User: The target is a type II toxin-antitoxin system VapC family toxin from Aurantimonadaceae.

Target sequence: MRGIDTNVLLRAALQDDPIQSRKAIAFLSKLTTKDPGYVSLSVALEFHWVLTTRYRIPRKIAASIFSRLLASETIQFAEFGTLVEAVHRMETLNADFADAVIASLGRRAGCQSSVTFDRKAANRLPEMELLE

Starting minibinder sequence: RKIKPFSELTEEELEATAAAFIGFLIAKDMGFDEEAVQEYMSEFIKYMMEGDKYLLEEHNKIYKKLIEKNQ

Modelled complex:
Amino acid sequence: MRGIDTNVLLRAALQDDPIQSRKAIAFLSKLTTKDPGYVSLSVALEFHWVLTTRYRIPRKIAASIFSRLLASETIQFAEFGTLVEAVHRMETLNADFADAVIASLGRRAGCQSSVTFDRKAANRLPEMELLE
Amino acid sequence: RKIKPFSELTEEELEATAAAFIGFLIAKDMGFDEEAVQEYMSEFIKYMMEGDKYLLEEHNKIYKKLIEKNQ
Repeated sequence: MRGIDTNVLLRAALQDDPIQSRKAIAFLSKLTTKDPGYVSLSVALEFHWVLTTRYRIPRKIAASIFSRLLASETIQFAEFGTLVEAVHRMETLNADFADAVIASLGRRAGCQSSVTFDRKAANRLPEMELLE
Repeated sequence: RKIKPFSELTEEELEATAAAFIGFLIAKDMGFDEEAVQEYMSEFIKYMMEGDKYLLEEHNKIYKKLIEKNQ
């Protein structure tokens, strides 16, 4: 099992470098359920952020990419249940992906709430509490 | 000659980028060999380099064929 860096996911997704993008596709294509790739939480968060903030991919499109990526049988994710929930909340609550991850991780750790200065996060996510 | 900076892509081109990657993930999970997957992705690269909507339509036809072939 090998870890997957954010740039490998980006080259495959964006096809923005003919050499590295071809290598990324080749690597991902060789993954199997017995020899999967591994995506850490930090890579998942960075990949989403780069897609939506640096490359300005619309939220709906980014959610579709992540839903399909999470459904891949040959890629294992750290905090898989949290990531699946976060994508779902993006679609159903209009929550920001990173905020949804924070909310879910805090709840799973036994936090009574997660505090934020972000009014949108506090309004959209039941686990989030506005810090006034 | 080079792929446009993402700051210059239209929403349609961004949708095409996402569709290409989603199609790749589907093809990979369906067990397509690497050569077929690379051909599918190279048609997308050609579209991005040339910006021609006809090439986008051809890319979508290849994608549909890949999906139908493995159903």

All structures and outcomes here come from prediction, not measurement.

Is binding tighter or looser after the binder mutations F6->V, D33->S and K46->D?

Model: Far tighter, by prediction, so this variant becomes the parent sequence. The starting binder has no reliable placement on the target. Now V6, in a binder loop, rests against target L14, D16 and Y55, while D46 in helix 2 forms a salt bridge with target R22. Binder S33 makes no lasting contact. Replacing a positive charge with a negative one beside an arginine plausibly helps, but no mutation is tested alone.

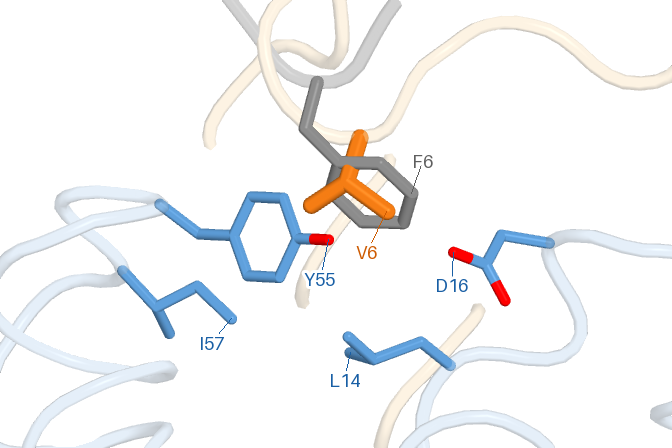
Binder F6->V, with the old side chain in gray, the new one in orange, and target L14, D16, Y55 and I57 in blue. In every panel, a dashed line is a polar contact in that particular model; a bond that most other predictions lack is treated as absent in the text.

User: Compare the A18->M, F21->Y, K28->L variant with the parent sequence: which binds more tightly?

Model: The parent sequence, by a wide predicted margin. In its helix 1, A18 touches target I65, and F21 nestles among target A12, A13, L28, I65 and L69. Binder K28 hydrogen-bonds to target T74 and the L31 backbone. The variant cannot be placed with confidence, so crowding, a buried hydroxyl and lost hydrogen bonds are only possible causes.

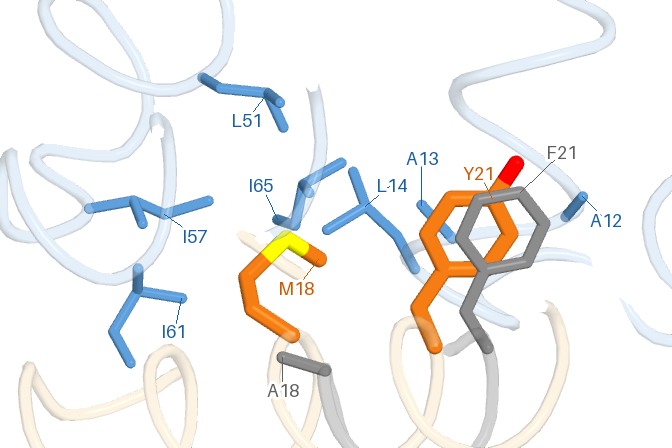
Binder F21->Y and A18->M amid target A12, A13, L14, I61 and I65.

User: Estimate whether T17->N with D29->N improves, impairs or maintains binding.

Model: It likely impairs binding severely. In helix 1, binder D29 forms a salt bridge with target R68 and a hydrogen bond to the E73 backbone, whereas neutral N29 only touches target S72. Binder N17 keeps threonine's contact with target L14 and adds a hydrogen bond to its backbone, but the binder shifts, losing contacts with target I57 and P58. The missing charge may matter, though either mutation could be responsible.

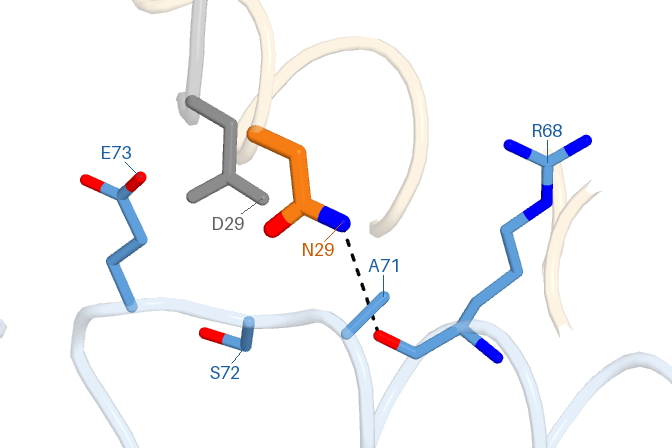
Binder D29->N near target R68, A71, S72 and E73.

User: My colleague thinks the I22->N, Q38->E variant binds more poorly than the parent sequence. Is that true?

Model: No, predicted binding is comparable, and the parent sequence stays. Binder I22 lies against target S64, I65 and R68; N22 gives up I65 but hydrogen-bonds to S64. In helix 2, binder E38 keeps glutamine's contacts with target A26 and S29, and both it and binder E34 gain salt bridges to target K30. Gains and losses may cancel.

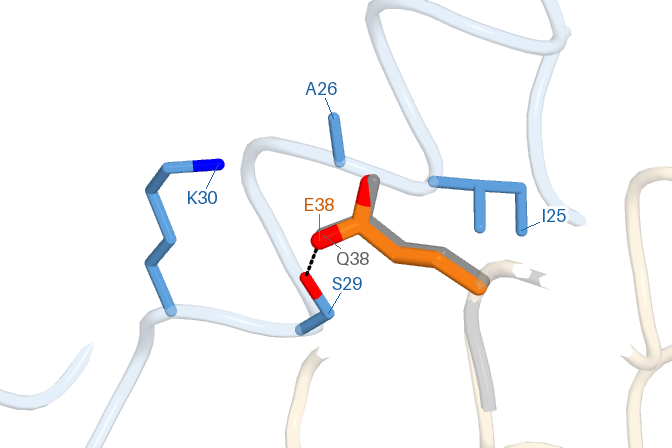
Binder Q38->E beside target I25, A26, S29 and K30.

User: Is binding impaired by S7->Y with V37->F?

Model: Yes, the prediction is that it is greatly impaired. Binder S7, in a loop, only grazes target Y55, and V37 in helix 2 just brushes target S29. The variant has no dependable bound model. Aromatic rings might crowd the interface or disturb the binder's fold, but such light contacts do not explain the result.

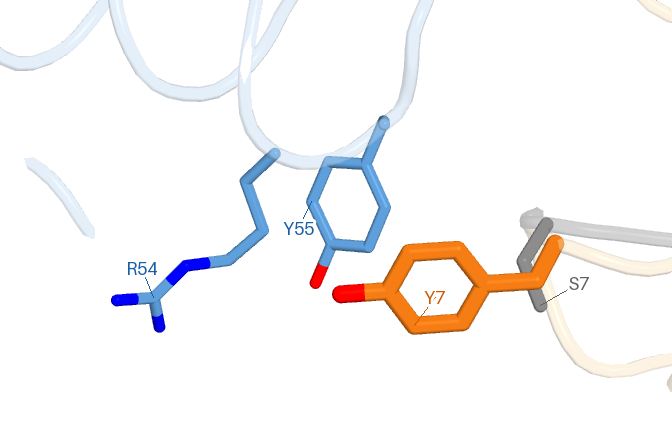
Binder S7->Y next to target R54 and Y55.

User: Say whether combining V6->I, T17->S and M48->K hurts or helps binding.

Model: Neither, according to the predictions, so none is kept. Binder I6 meets the same target residues as valine. Binder S17 exchanges threonine's packing against target L14 for a backbone hydrogen bond to Q15. In helix 2, binder K48 lies along target Q15 as methionine does and adds hydrogen bonds to L14 and Q15, with no evident net benefit.

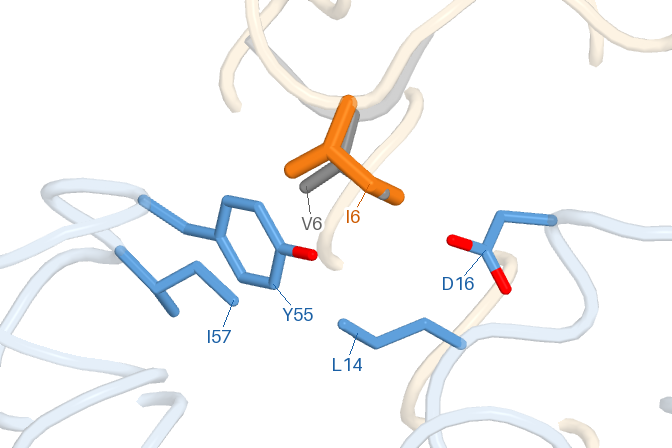
Binder V6->I with target L14, D16, Y55 and I57.

User: Tighter or looser binding after L9->R?

Model: Tighter, as modelled, making this the new parent sequence. Binder L9 sits in a loop without consistently touching the target, while R9 hydrogen-bonds to the backbone of target L14 and Q15. Arginine's length and hydrogen-bond donors probably let it engage carbonyls that leucine cannot. Binder I3 also trades contact with target D16 for Q15.

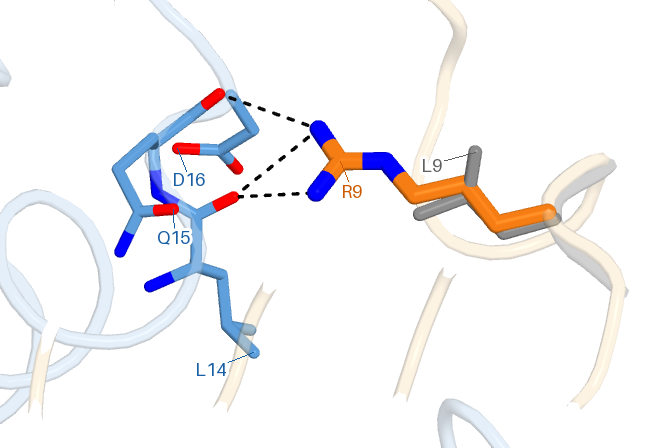
Binder L9->R beside target L14, Q15 and D16.

User: Which binds more tightly, the F24->M, F44->L variant or the parent sequence?

Model: The parent sequence is predicted to. Binder F24 in helix 1 covers target I25, L28 and S29, but M24 misses S29, against which binder Q38 also stops packing. In helix 2, binder F44 leans on target Q15, a contact L44 loses. Broad rings seem to cover these surfaces better, although the two effects cannot be separated.

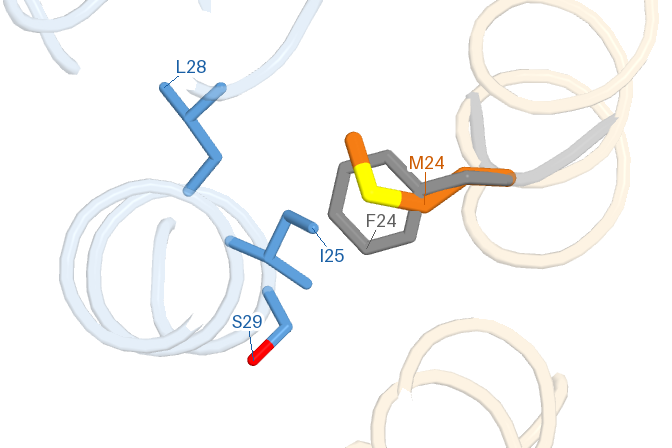
Binder F24->M facing target I25, L28 and S29.

User: Would you expect F44->W with G51->N to improve, impair or maintain binding?

Model: It is expected to improve binding, and both mutations join the parent sequence. Binder W44 keeps phenylalanine's packing against target Q15 and adds a hydrogen bond, which an indole NH can donate. Binder T17 gains a backbone hydrogen bond to the same glutamine. Loop position 51 has no stable target contact before or after, so tryptophan is the likelier contributor, though it is not tested alone.

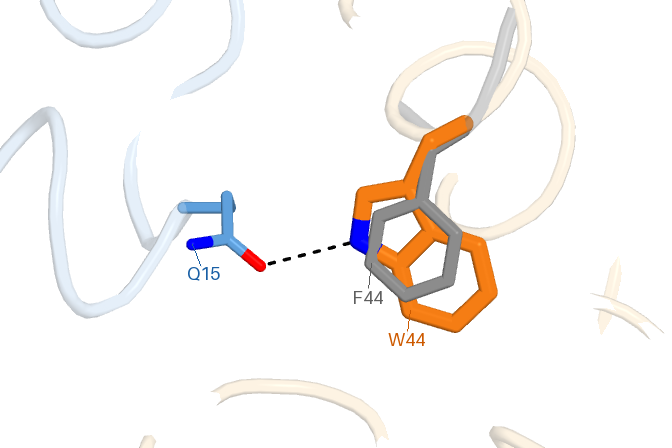
Binder F44->W alongside target Q15.

User: Does the L14->I variant bind more poorly than the parent sequence, as my colleague suspects?

Model: No, computed binding is similar, and leucine stays. In helix 1, binder I14 retains the contact with target I57 and adds I61, while a few others disappear, including binder E15 against target I61. Either aliphatic shape seems to suit this hydrophobic patch.

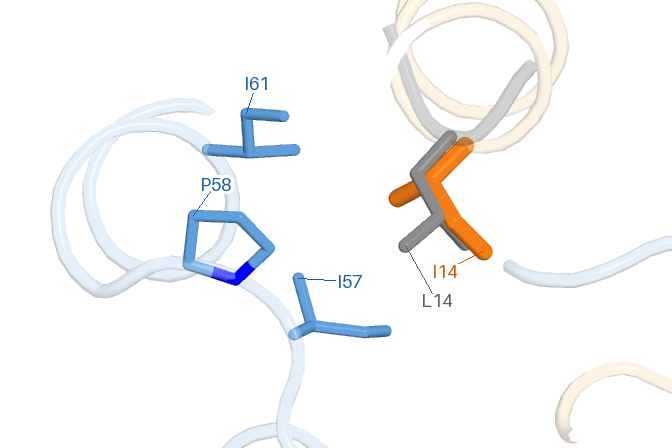
Binder L14->I near target I57, P58 and I61.

User: Is binding impaired by S42->A?

Model: No, it is predicted to be preserved, and the parent sequence is unchanged. Binder S42 in helix 2 hydrogen-bonds to target R22, which A42 hardly reaches. Those bonds appear dispensable, perhaps because binder D46 already pairs with that arginine.

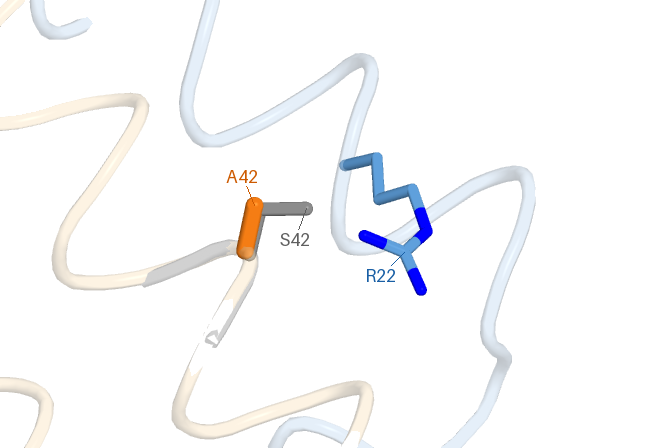
Binder S42->A next to target R22.

User: Does K2->S with I22->L hurt or help?

Model: Neither, by prediction, so they are not carried forward. Binder loop position 2 has no persistent target contact with either side chain. Binder L22 meets target S64, I65 and R68 just as isoleucine does, consistent with their similar size and hydrophobicity.

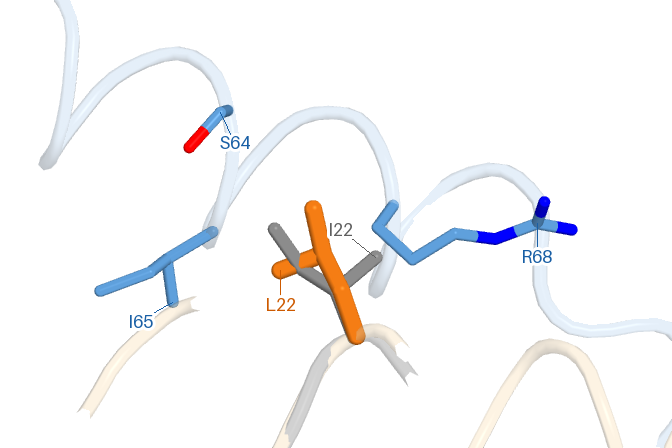
Binder I22->L with target S64, I65 and R68.

User: Is binding tighter or looser after E11->N?

Model: Neither, really, in the predictions, and glutamate stays. Both side chains rest on target P58 from binder helix 1, suggesting that this contact needs no charge. Binder S42 loses its backbone hydrogen bond to target R22 at no apparent cost.

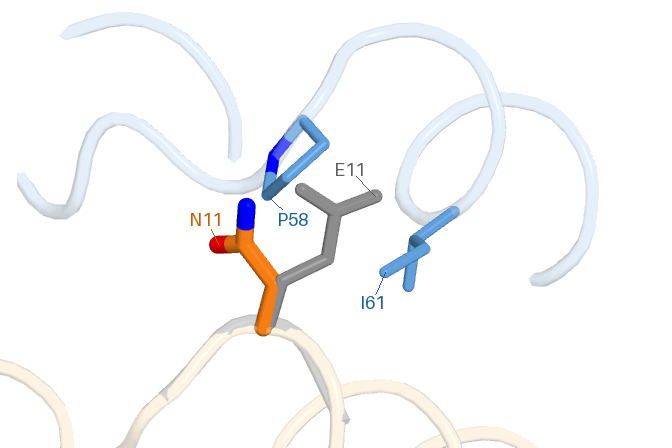
Binder E11->N beside target P58 and I61.

User: Compare the I26->Y variant with the parent sequence: which binds more tightly?

Model: Neither; their predicted binding is equivalent, so isoleucine remains. In helix 1, binder I26 and Y26 both lie against target R68. The larger ring finds no additional partner, which may be why it adds nothing.

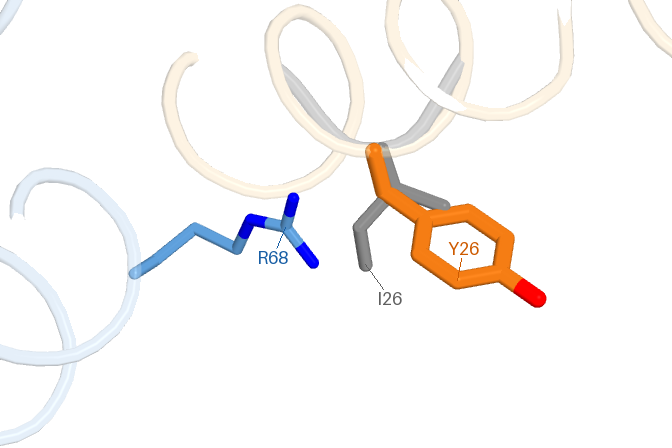
Binder I26->Y near target R68.

User: Estimate whether A18->Y, F21->W and M48->S together improve, impair or maintain binding.

Model: They are expected to impair it heavily. Binder Y18 spreads beyond alanine's contact with target I65 to I61 and S64, and W21 adds target L28 and a hydrogen bond to the I65 backbone. However, binder I22 loses target S64 and I65, while S48 and T17 lose their contacts with target Q15. The larger rings may wedge helix 1 out of its close fit, and serine may be too short to replace methionine.

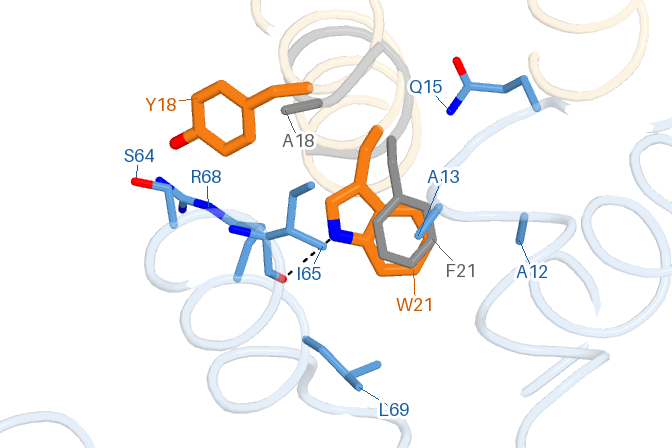
Binder F21->W and A18->Y amid target A12, A13, S64, I65 and L69.

User: My colleague expects the F21->Y, K28->E, D29->N variant to bind more poorly than the parent sequence. Is that so?

Model: Yes, predicted binding is far poorer. No trustworthy bound arrangement emerges, so the only clues are the old contacts: binder F21 in its hydrophobic pocket, K28 bonded to target L31 and T74, and D29 paired with target R68. Adding a hydroxyl, reversing one charge and removing another could each do harm.

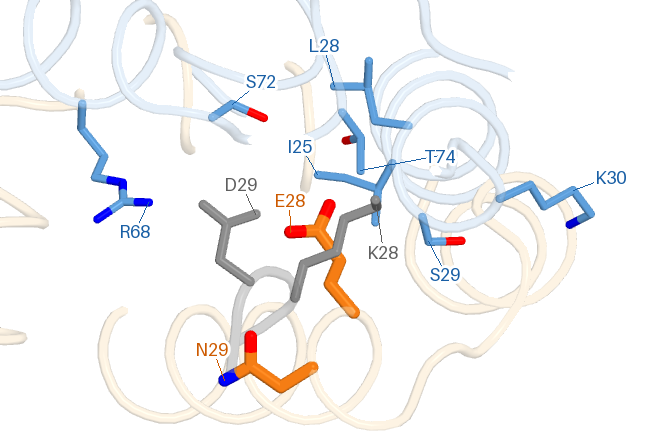
Binder D29->N and K28->E, overlaid on the parent sequence's pose, with target L28, S29, K30, R68 and T74.

User: Does E34->S impair binding?

Model: No, modelled binding holds steady, and the mutation is not adopted. Binder E34 in helix 2 touches target S29 and forms a salt bridge with K30. Binder S34 exchanges that bridge for a hydrogen bond to target S29, which may compensate, though binder Q38 stops packing there.

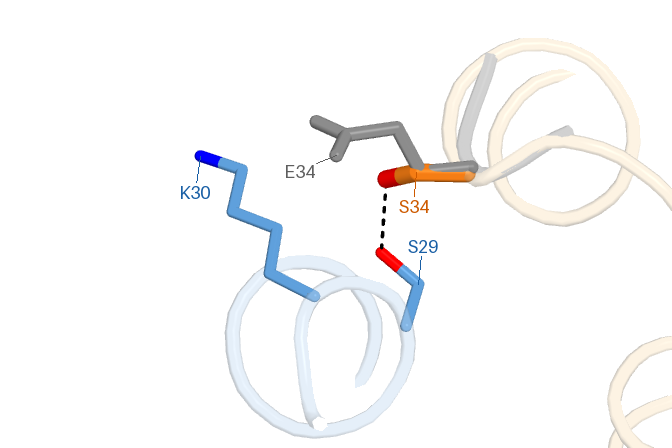
Binder E34->S beside target S29 and K30.

User: Say whether M49->H hurts or helps binding.

Model: Neither, as predicted, so methionine stays. Binder M49 in helix 2 touches target P18, whereas H49 has no consistent partner, and binder I3 picks up target D16. The methionine contact appears to matter little.

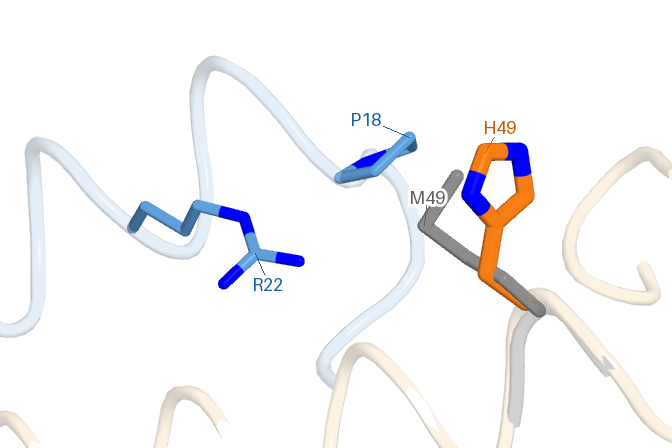
Binder M49->H near target P18 and R22.

User: Which design is best overall?

Model: The one carrying F6->V, L9->R, D33->S, F44->W, K46->D and G51->N. It is predicted to bind far better than the start, with a confidently modelled interface.

Final sequence: RKIKPVSERTEEELEATAAAFIGFLIAKDMGFSEEAVQEYMSEWIDYMMENDKYLLEEHNKIYKKLIEKNQ

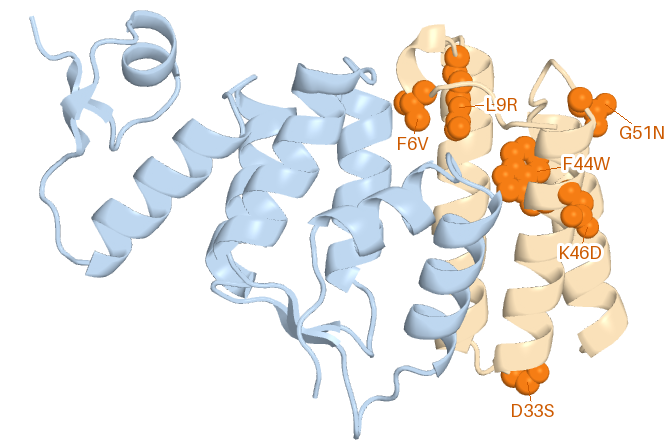
The whole final complex, with the target in pale blue, the binder in pale orange, and side chains that differ from the start as orange spheres.

User: What does this target want from a binder?

Model: The predictions favor a closely fitted hydrophobic face on binder helix 1: small A18 against target I65, F21 among target A12, A13, I65 and L69, and F24 over target I25 and L28. At the end of that helix, they favor binder K28 donating hydrogen bonds to target L31 and T74, and acidic D29 facing target R68. These preferences are inferred from combined mutations.

Around target L14 and Q15, they favor long hydrogen-bond donors, binder R9 and probably W44, with valine or isoleucine at binder position 6. Acidic D46 on the binder appears to suit target R22. Binder positions 2, 11, 14, 22, 26, 34, 38, 42 and 49 tolerate the replacements tried.

The changes to avoid, each seen only in combination, are extra bulk at binder positions 18 and 21, aromatics at 7 and 37, loss of the rings at 24 and 44, and loss of the lysine at 28 or the acid at 29.